A minibinder and its variants against a Paracoccaceae tautomerase

The starting design was a 93-residue minibinder that laid its second helix across a largely helical face of a tautomerase enzyme from Paracoccaceae. All structures and changes in binding described here were computed, and none was measured.

Target sequence: MPNVKFFVDDTHCPAAREALRAALPSLRDMLSDRLGIPQAACQLAVIPVAGMADQPPVNAELMLLPGNARTPEVLRAVGAELRAMVQEAAGLHTAVRFLTMDPVTYIAMK

Starting design: GNSLFGGLNMTVEEQIKLYEEAFEKFKKEAKKMSKEELKDMLRKLKRIIEMFENQAEYFKKSDSPGAKDFAKLAKVQARLLKKAYKIAEKLKS

The predicted pose of the binder on its target:
Amino acid sequence: MPNVKFFVDDTHCPAAREALRAALPSLRDMLSDRLGIPQAACQLAVIPVAGMADQPPVNAELMLLPGNARTPEVLRAVGAELRAMVQEAAGLHTAVRFLTMDPVTYIAMK
Amino acid sequence: GNSLFGGLNMTVEEQIKLYEEAFEKFKKEAKKMSKEELKDMLRKLKRIIEMFENQAEYFKKSDSPGAKDFAKLAKVQARLLKKAYKIAEKLKS
């Protein structure tokens, strides 16, 4: 919990996807630290897409459960740090979306 | 911000110069930071340094076109960021 998907448009720069993949351990460490979640519970993936040229080349979707450590203020700071790390690692602008799940109805069989 | 991998018409040397200019700007800005700002900066720098070190190793082993250039760039940036870390650490103490 979190489940993090980076949809990356790599049609013009395949090396950027590789750079993002290489950054996943560091992104996981940041998420684990800021969200108070064990590294083993953080699932991250890079998914190549063919996107539109006038859209952000990376769309990051973070699916997570609510919690006292996951206030909107914390999530905004996490999103900002995530965008900065992706910019540094791959030179790509990232749109970020947090999807907070209802703990009663959310089922994950890991 | 400038894309390191998507920047058209940018040489390795031009990118290194951008990294060096960012380091010089950091030295000026770090002197203005509070102890709390420096503490947060040190945490972020440690993560970014590790990220570039991992990136350098990844590209060093890669057969992709331009991988050697990307490994060089990642190594240079990691070195500059380590210098920035030492400066921030001294200013915080």

In the middle of helix 2, the binder's Met51 rested against target Ala23, Ser26, Met85, Glu88 and Ala89. The earlier turns faced a charged region formed by target Asp29, Asp33, Arg34 and Glu81, while the later turns lay over target Glu18, Ala19 and Ala22. The binder's N-terminal loop reached target Ala90 and Gly91, and its third helix touched target Ala15. Each design was made from the running best, initially this one, and compared with it.

The first mutation, N2V, replaced an asparagine in the binder's N-terminal loop that had no lasting contact with the target. Predicted affinity was essentially unchanged. Valine found no partner either, and the starting design remained the running best.

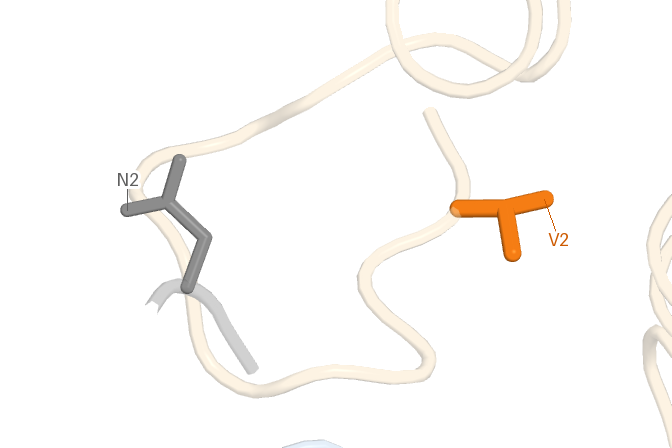
N2V is shown with the old binder overlaid on the new pose, the old side chain gray and the new one orange; target residues, blue in close-ups, are too distant to appear here. Throughout, dashed lines are the polar contacts of just the one model drawn; the discussion ignores those that don't recur across predictions.

F5Y added a hydroxyl to the binder's Phe5, a loop residue lying against target Ala19 and Ala90. The design was predicted to bind about as well as before. Tyrosine lay on target Ala90 and Gly91, apparently exchanging one small contact for another, and was not kept.

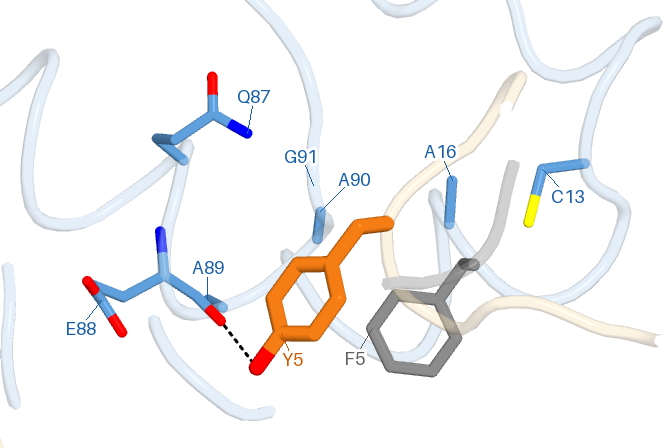
F5Y is shown near target Cys13, Ala16, Ala89, Ala90 and Gly91.

N2H put histidine in place of the binder's unengaged Asn2. Predicted affinity held level, and the mutation was set aside. Binder Ile48 picked up a contact with target Glu88, but histidine made no steady contact, suggesting that position 2 lay too far out to matter.

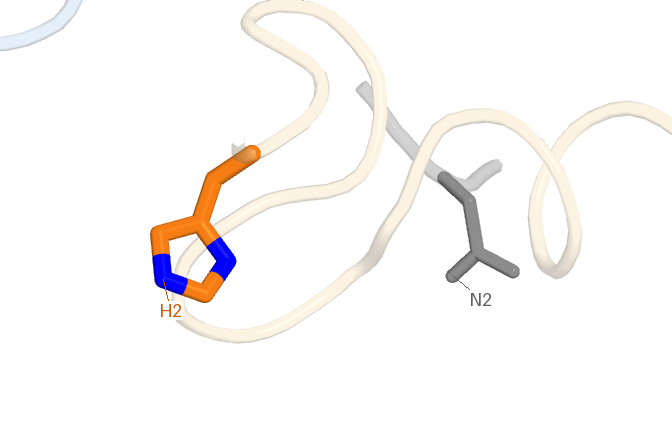
N2H is shown with the old binder overlaid on the new pose and no target residue within range.

K44E reversed the charge of the binder's Lys44, which leaned from helix 2 onto target Glu81. Predicted affinity decreased sharply. The variant could not be placed reliably on the target, so its contacts were unknown, but repulsion between the new carboxylate and target Glu81 was a likely cause.

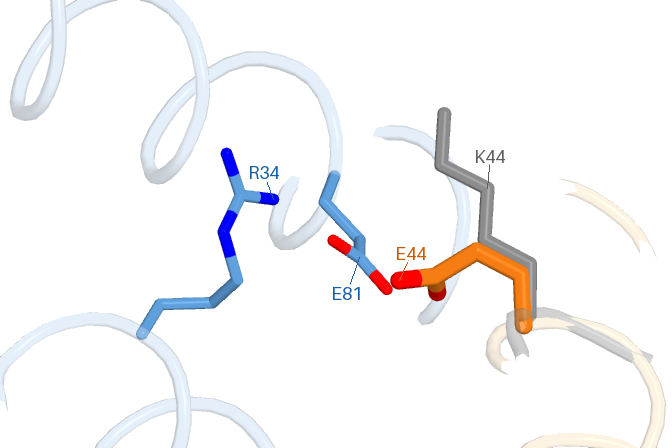
K44E is overlaid on the earlier pose beside target Arg34 and Glu81.

L4F enlarged the binder's Leu4, a loop residue with no regular partner on the target. Predicted binding stayed much the same. The ring also went unpartnered, and new contacts elsewhere, from binder Phe5 to target Ala89 and binder Ile48 to target Glu88, brought no evident benefit. The starting design was retained.

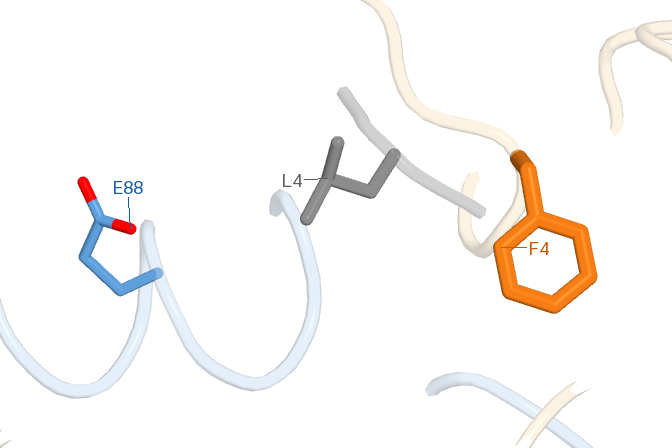
L4F is shown with target Glu88.

F59K placed lysine near the end of helix 2, where the binder's Phe59 had covered target Glu18 and Ala19. This design was predicted to bind far worse, and its position on the target was uncertain. Although lysine might have paired with the glutamate, the result suggested that a broad nonpolar ring over the alanine and the glutamate's carbon atoms was worth more than an opposite charge.

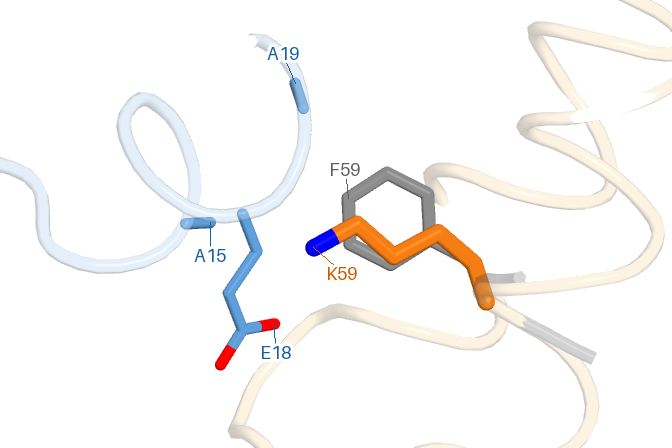
F59K is overlaid on the earlier pose with target Ala15, Glu18 and Ala19.

I48R exchanged the binder's Ile48, in contact with target Met85 from helix 2, for arginine. Predicted affinity increased, and the design became the running best. Arg48 formed a salt bridge with target Glu88, plausibly because its long, positive side chain could pair with an acid that isoleucine could at most lean on. Other polar contacts shifted too and may have contributed. Binder Asp40 paired with target Arg34, binder Arg47 paired with target Asp29, and binder Gln77 hydrogen-bonded to target Glu88, while binder Arg43 lost its bridge to target Glu81.

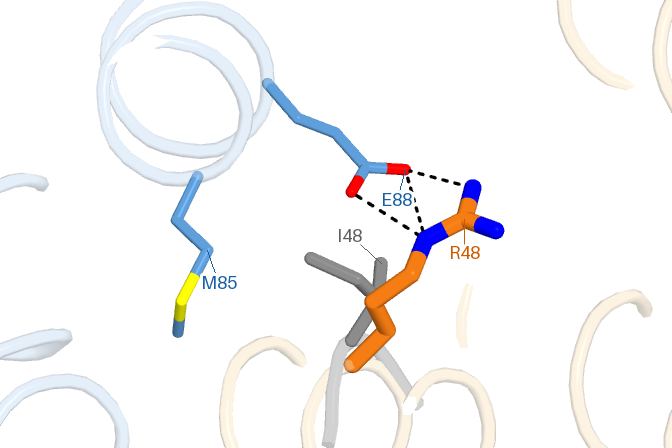
I48R is shown with target Met85 and Glu88.

R47W altered the neighboring helix position. The binder's Arg47 had formed salt bridges with target Asp29, Asp33 and Glu81 and touched Met30, while lying near the like charge of target Arg34. The result was a large increase in predicted affinity, and the mutation was carried forward with I48R. Tryptophan spread over target Asp29, Met30, Asp33, Arg34 and Glu81, and its backbone hydrogen-bonded to target Ser26. Binder Tyr58 also gained a hydrogen bond to target Glu18. The indole probably buried the methionine and the carbon portions of the charged side chains while removing a repulsion. Exposed salt bridges compete with water, so giving them up may have cost little.

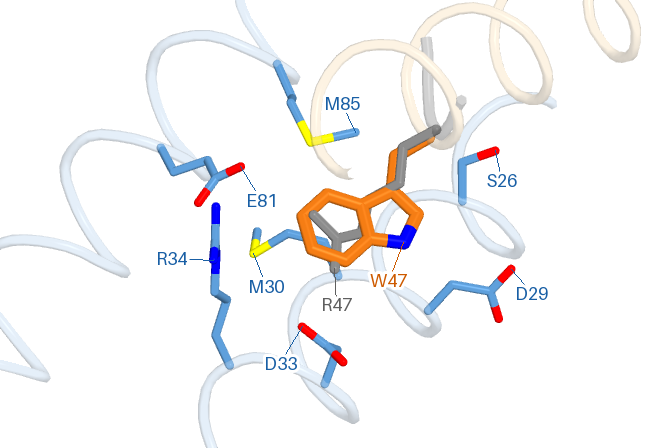
R47W is shown among target Ser26, Asp29, Met30, Asp33, Arg34, Glu81 and Met85.

M51N changed the center of helix 2, where the binder's Met51 nestled among target Ala23, Ser26, Met85 and Ala89 and made a backbone hydrogen bond to Ser26. Much worse binding was predicted. Asparagine only grazed target Ala23, Ser26 and Ala89, and the backbone bond from binder Trp47 to target Ser26 disappeared. The amide was probably too short and too polar for this mostly nonpolar patch.

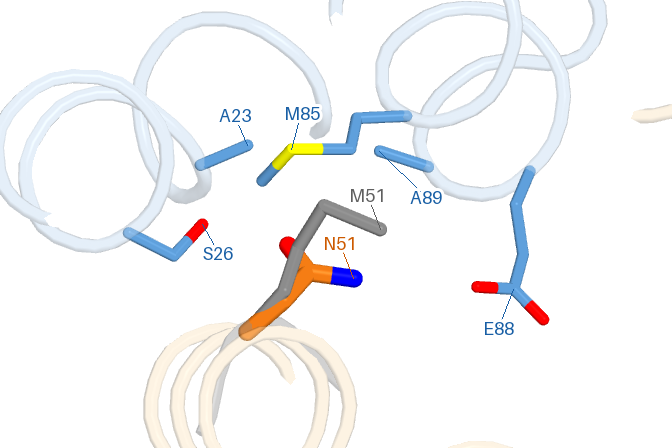
M51N is shown with target Ala23, Ser26, Met85, Glu88 and Ala89.

R48P substituted proline for the binder's Arg48, the salt-bridge partner of target Glu88. Predicted affinity decreased greatly, and no dependable model of the complex emerged. Proline lacks the charge, but so did the original isoleucine. The size of the loss therefore probably also reflected distortion of helix 2, since proline cannot donate the backbone hydrogen bond that a helix needs.

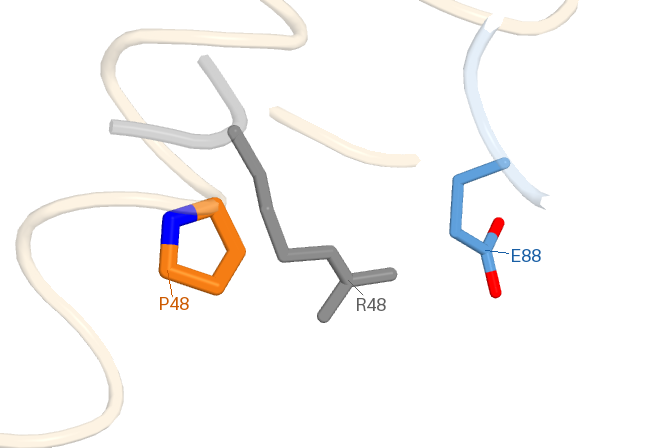
R48P is shown with target Glu88.

Q55I made a helix 2 position nonpolar. The binder's Gln55 had touched target Ala19 and hydrogen-bonded to the backbones of target Ala19 and Ala89. The design was predicted to bind better and became the running best, now carrying R47W/I48R/Q55I. Isoleucine sat against both alanines. Covering their methyl groups with hydrocarbon apparently outweighed losing the glutamine's hydrogen bonds, along with the bond between binder Ser64 and target Glu18.

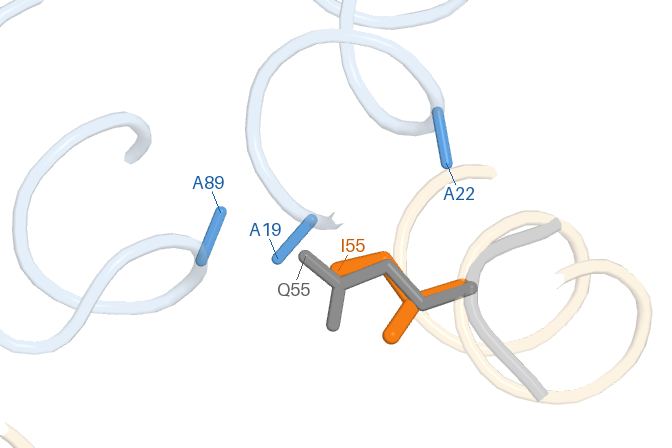
Q55I is shown with target Ala19, Ala22 and Ala89.

F5V shrank the binder's Phe5, which by then lay on target Ala90 and Gly91. There was no appreciable change in predicted affinity, and phenylalanine was retained. Valine touched target Ala15 and Ala90, and binder Ser3 settled against target Gly91. As with tyrosine, the loop seemed able to find equivalent contacts.

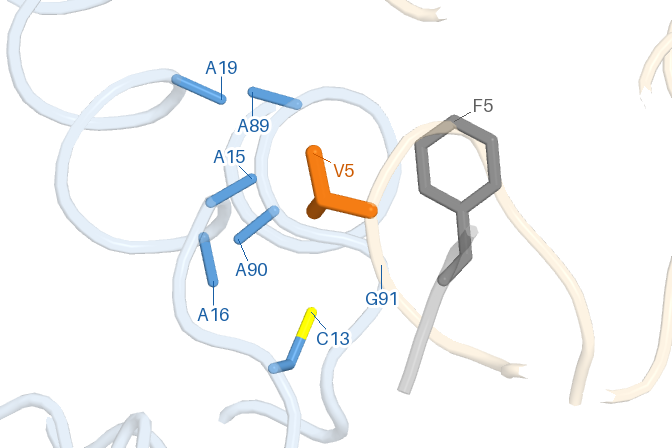
F5V is shown near target Ala15, Ala19, Ala90 and Gly91.

G6Y introduced a large side chain at the binder's Gly6, a loop residue that only brushed target His12, Cys13, Gly91 and Leu92. The design was predicted to bind on a par with the running best and was not adopted. Tyrosine nevertheless contacted target Cys13, Ala19, Ala89, Ala90 and Gly91 and hydrogen-bonded to the Ala89 backbone. These contacts did not explain the absence of a gain.

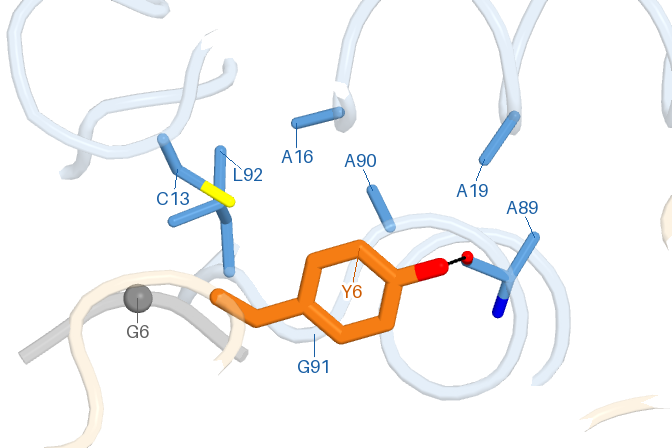
G6Y is shown among target Cys13, Ala19, Ala89, Ala90, Gly91 and Leu92.

R43M removed the charge of the binder's Arg43, which reached from helix 2 to pair with target Asp33, close to target Arg34. Predicted affinity scarcely moved, so arginine stayed. Methionine rested on target Asp33, which also gained a hydrogen bond from binder Trp47. Losing an attraction and a repulsion together may have left the balance even.

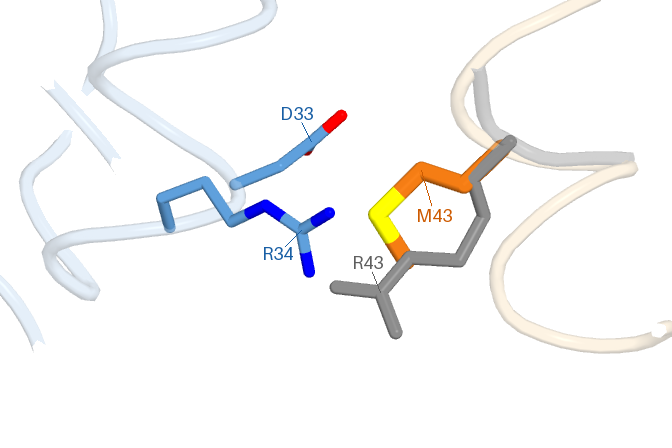
R43M is shown with target Asp33 and Arg34.

G6L put leucine at the binder's Gly6, with its faint contacts around target Cys13 and Gly91. Binding was predicted to be about the same. Leucine reached target Ala15 and Ala90, but added nonpolar contact from this loop again seemed to count for little.

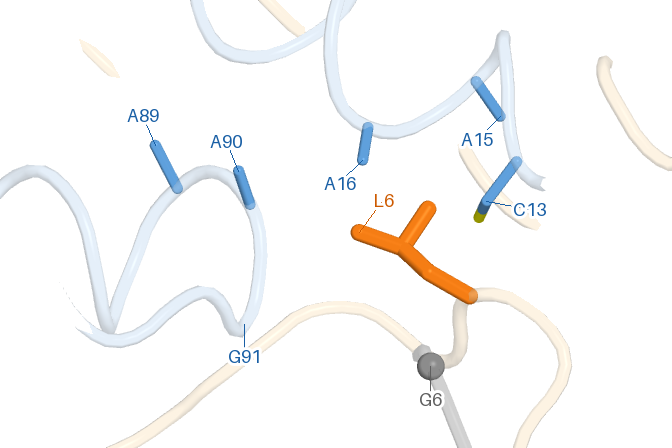
G6L is shown with the old binder overlaid on the new pose, near target Cys13, Ala15, Ala90 and Gly91.

G6S gave the same lightly engaged binder glycine a small polar side chain. This left predicted affinity about where it was. Serine merely skimmed target Gly91. Position 6 appeared indifferent to size and polarity, and glycine remained in the running best.

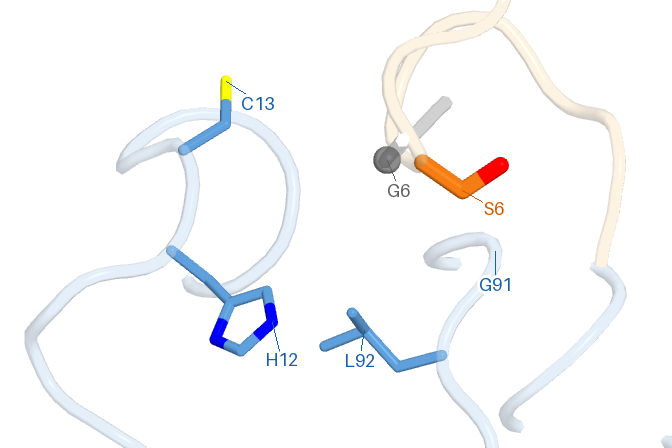
G6S is shown with target His12, Cys13, Gly91 and Leu92.

M51R brought a long, charged side chain to the place held by the binder's Met51 among target Ala23, Ser26, Met85 and Ala89. A steep decrease in predicted affinity followed, and the modelling gave no trustworthy arrangement of the two proteins. Arginine had the reach that asparagine lacked, but would probably have had to bury its charge. Together, the two variants suggested that this site required both fit and nonpolar character.

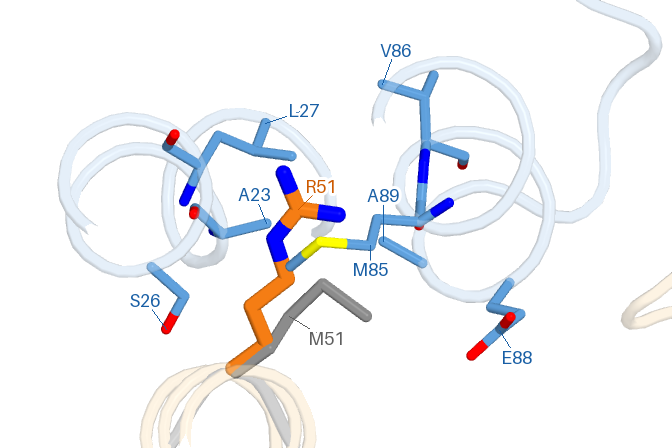
M51R is overlaid on the earlier pose among target Ala23, Ser26, Leu27, Met85, Val86 and Ala89.

R43K kept the positive charge of the binder's Arg43, beside target Asp33 and Arg34. The mutation was roughly neutral for predicted binding and was not taken forward. Lysine reproduced both the salt bridge to target Asp33 and the closeness to target Arg34, which likely explained the similarity, although binder Trp47 lost contact with target Met85.

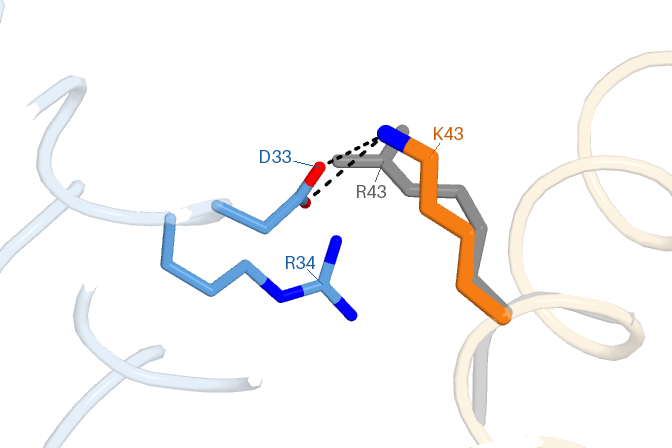
R43K is shown with target Asp33 and Arg34.

F70N replaced the binder's Phe70, which leaned from helix 3 onto target Ala15, with a small amide. Predicted affinity showed no clear change. Asparagine hardly reached that alanine, implying that this peripheral contact contributed little.

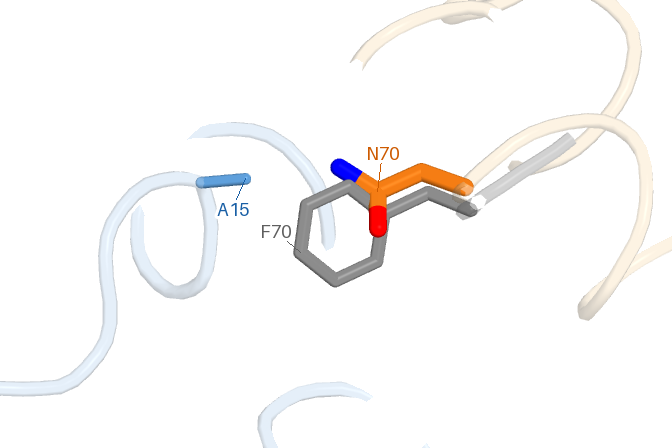
F70N is shown with target Ala15.

The best design overall carried R47W/I48R/Q55I. It was predicted to bind far better than the starting design, and its interface was modelled with confidence.

Final design: GNSLFGGLNMTVEEQIKLYEEAFEKFKKEAKKMSKEELKDMLRKLKWRIEMFENIAEYFKKSDSPGAKDFAKLAKVQARLLKKAYKIAEKLKS

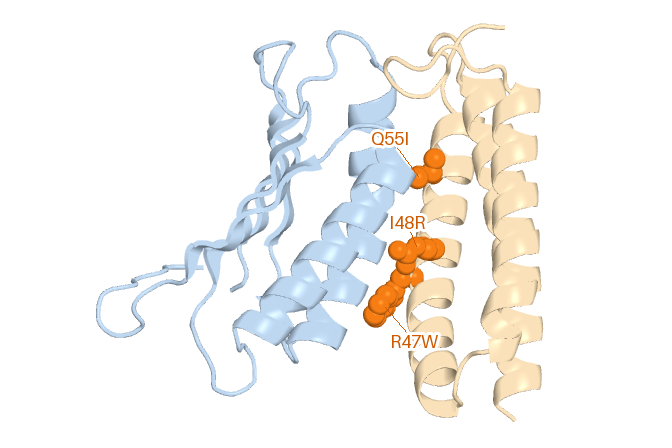
The whole final complex is shown with the target pale blue, the binder pale orange and the side chains that differ from the start as orange spheres.

The predictions favored a binder that carried its interface on helix 2, with a nonpolar stripe flanked by suitable charges. The stripe consisted of a broad aromatic at position 47 over target Met30 and its charged neighbors, methionine at 51 between target Ala23, Met85 and Ala89, a branched hydrocarbon at 55 against target Ala19 and Ala89, and phenylalanine at 59 over target Ala15, Glu18 and Ala19. Alongside it, positive side chains at binder positions 44 and 48 paired with target Glu81 and, for 48, Glu88 as well.

The predictions disfavored an acid at binder position 44, proline at 48, a short polar or positively charged residue at 51, and lysine in place of the ring at 59. They were largely indifferent to the mutations tried in the binder's N-terminal loop and at positions 43 and 70, even when these added contacts.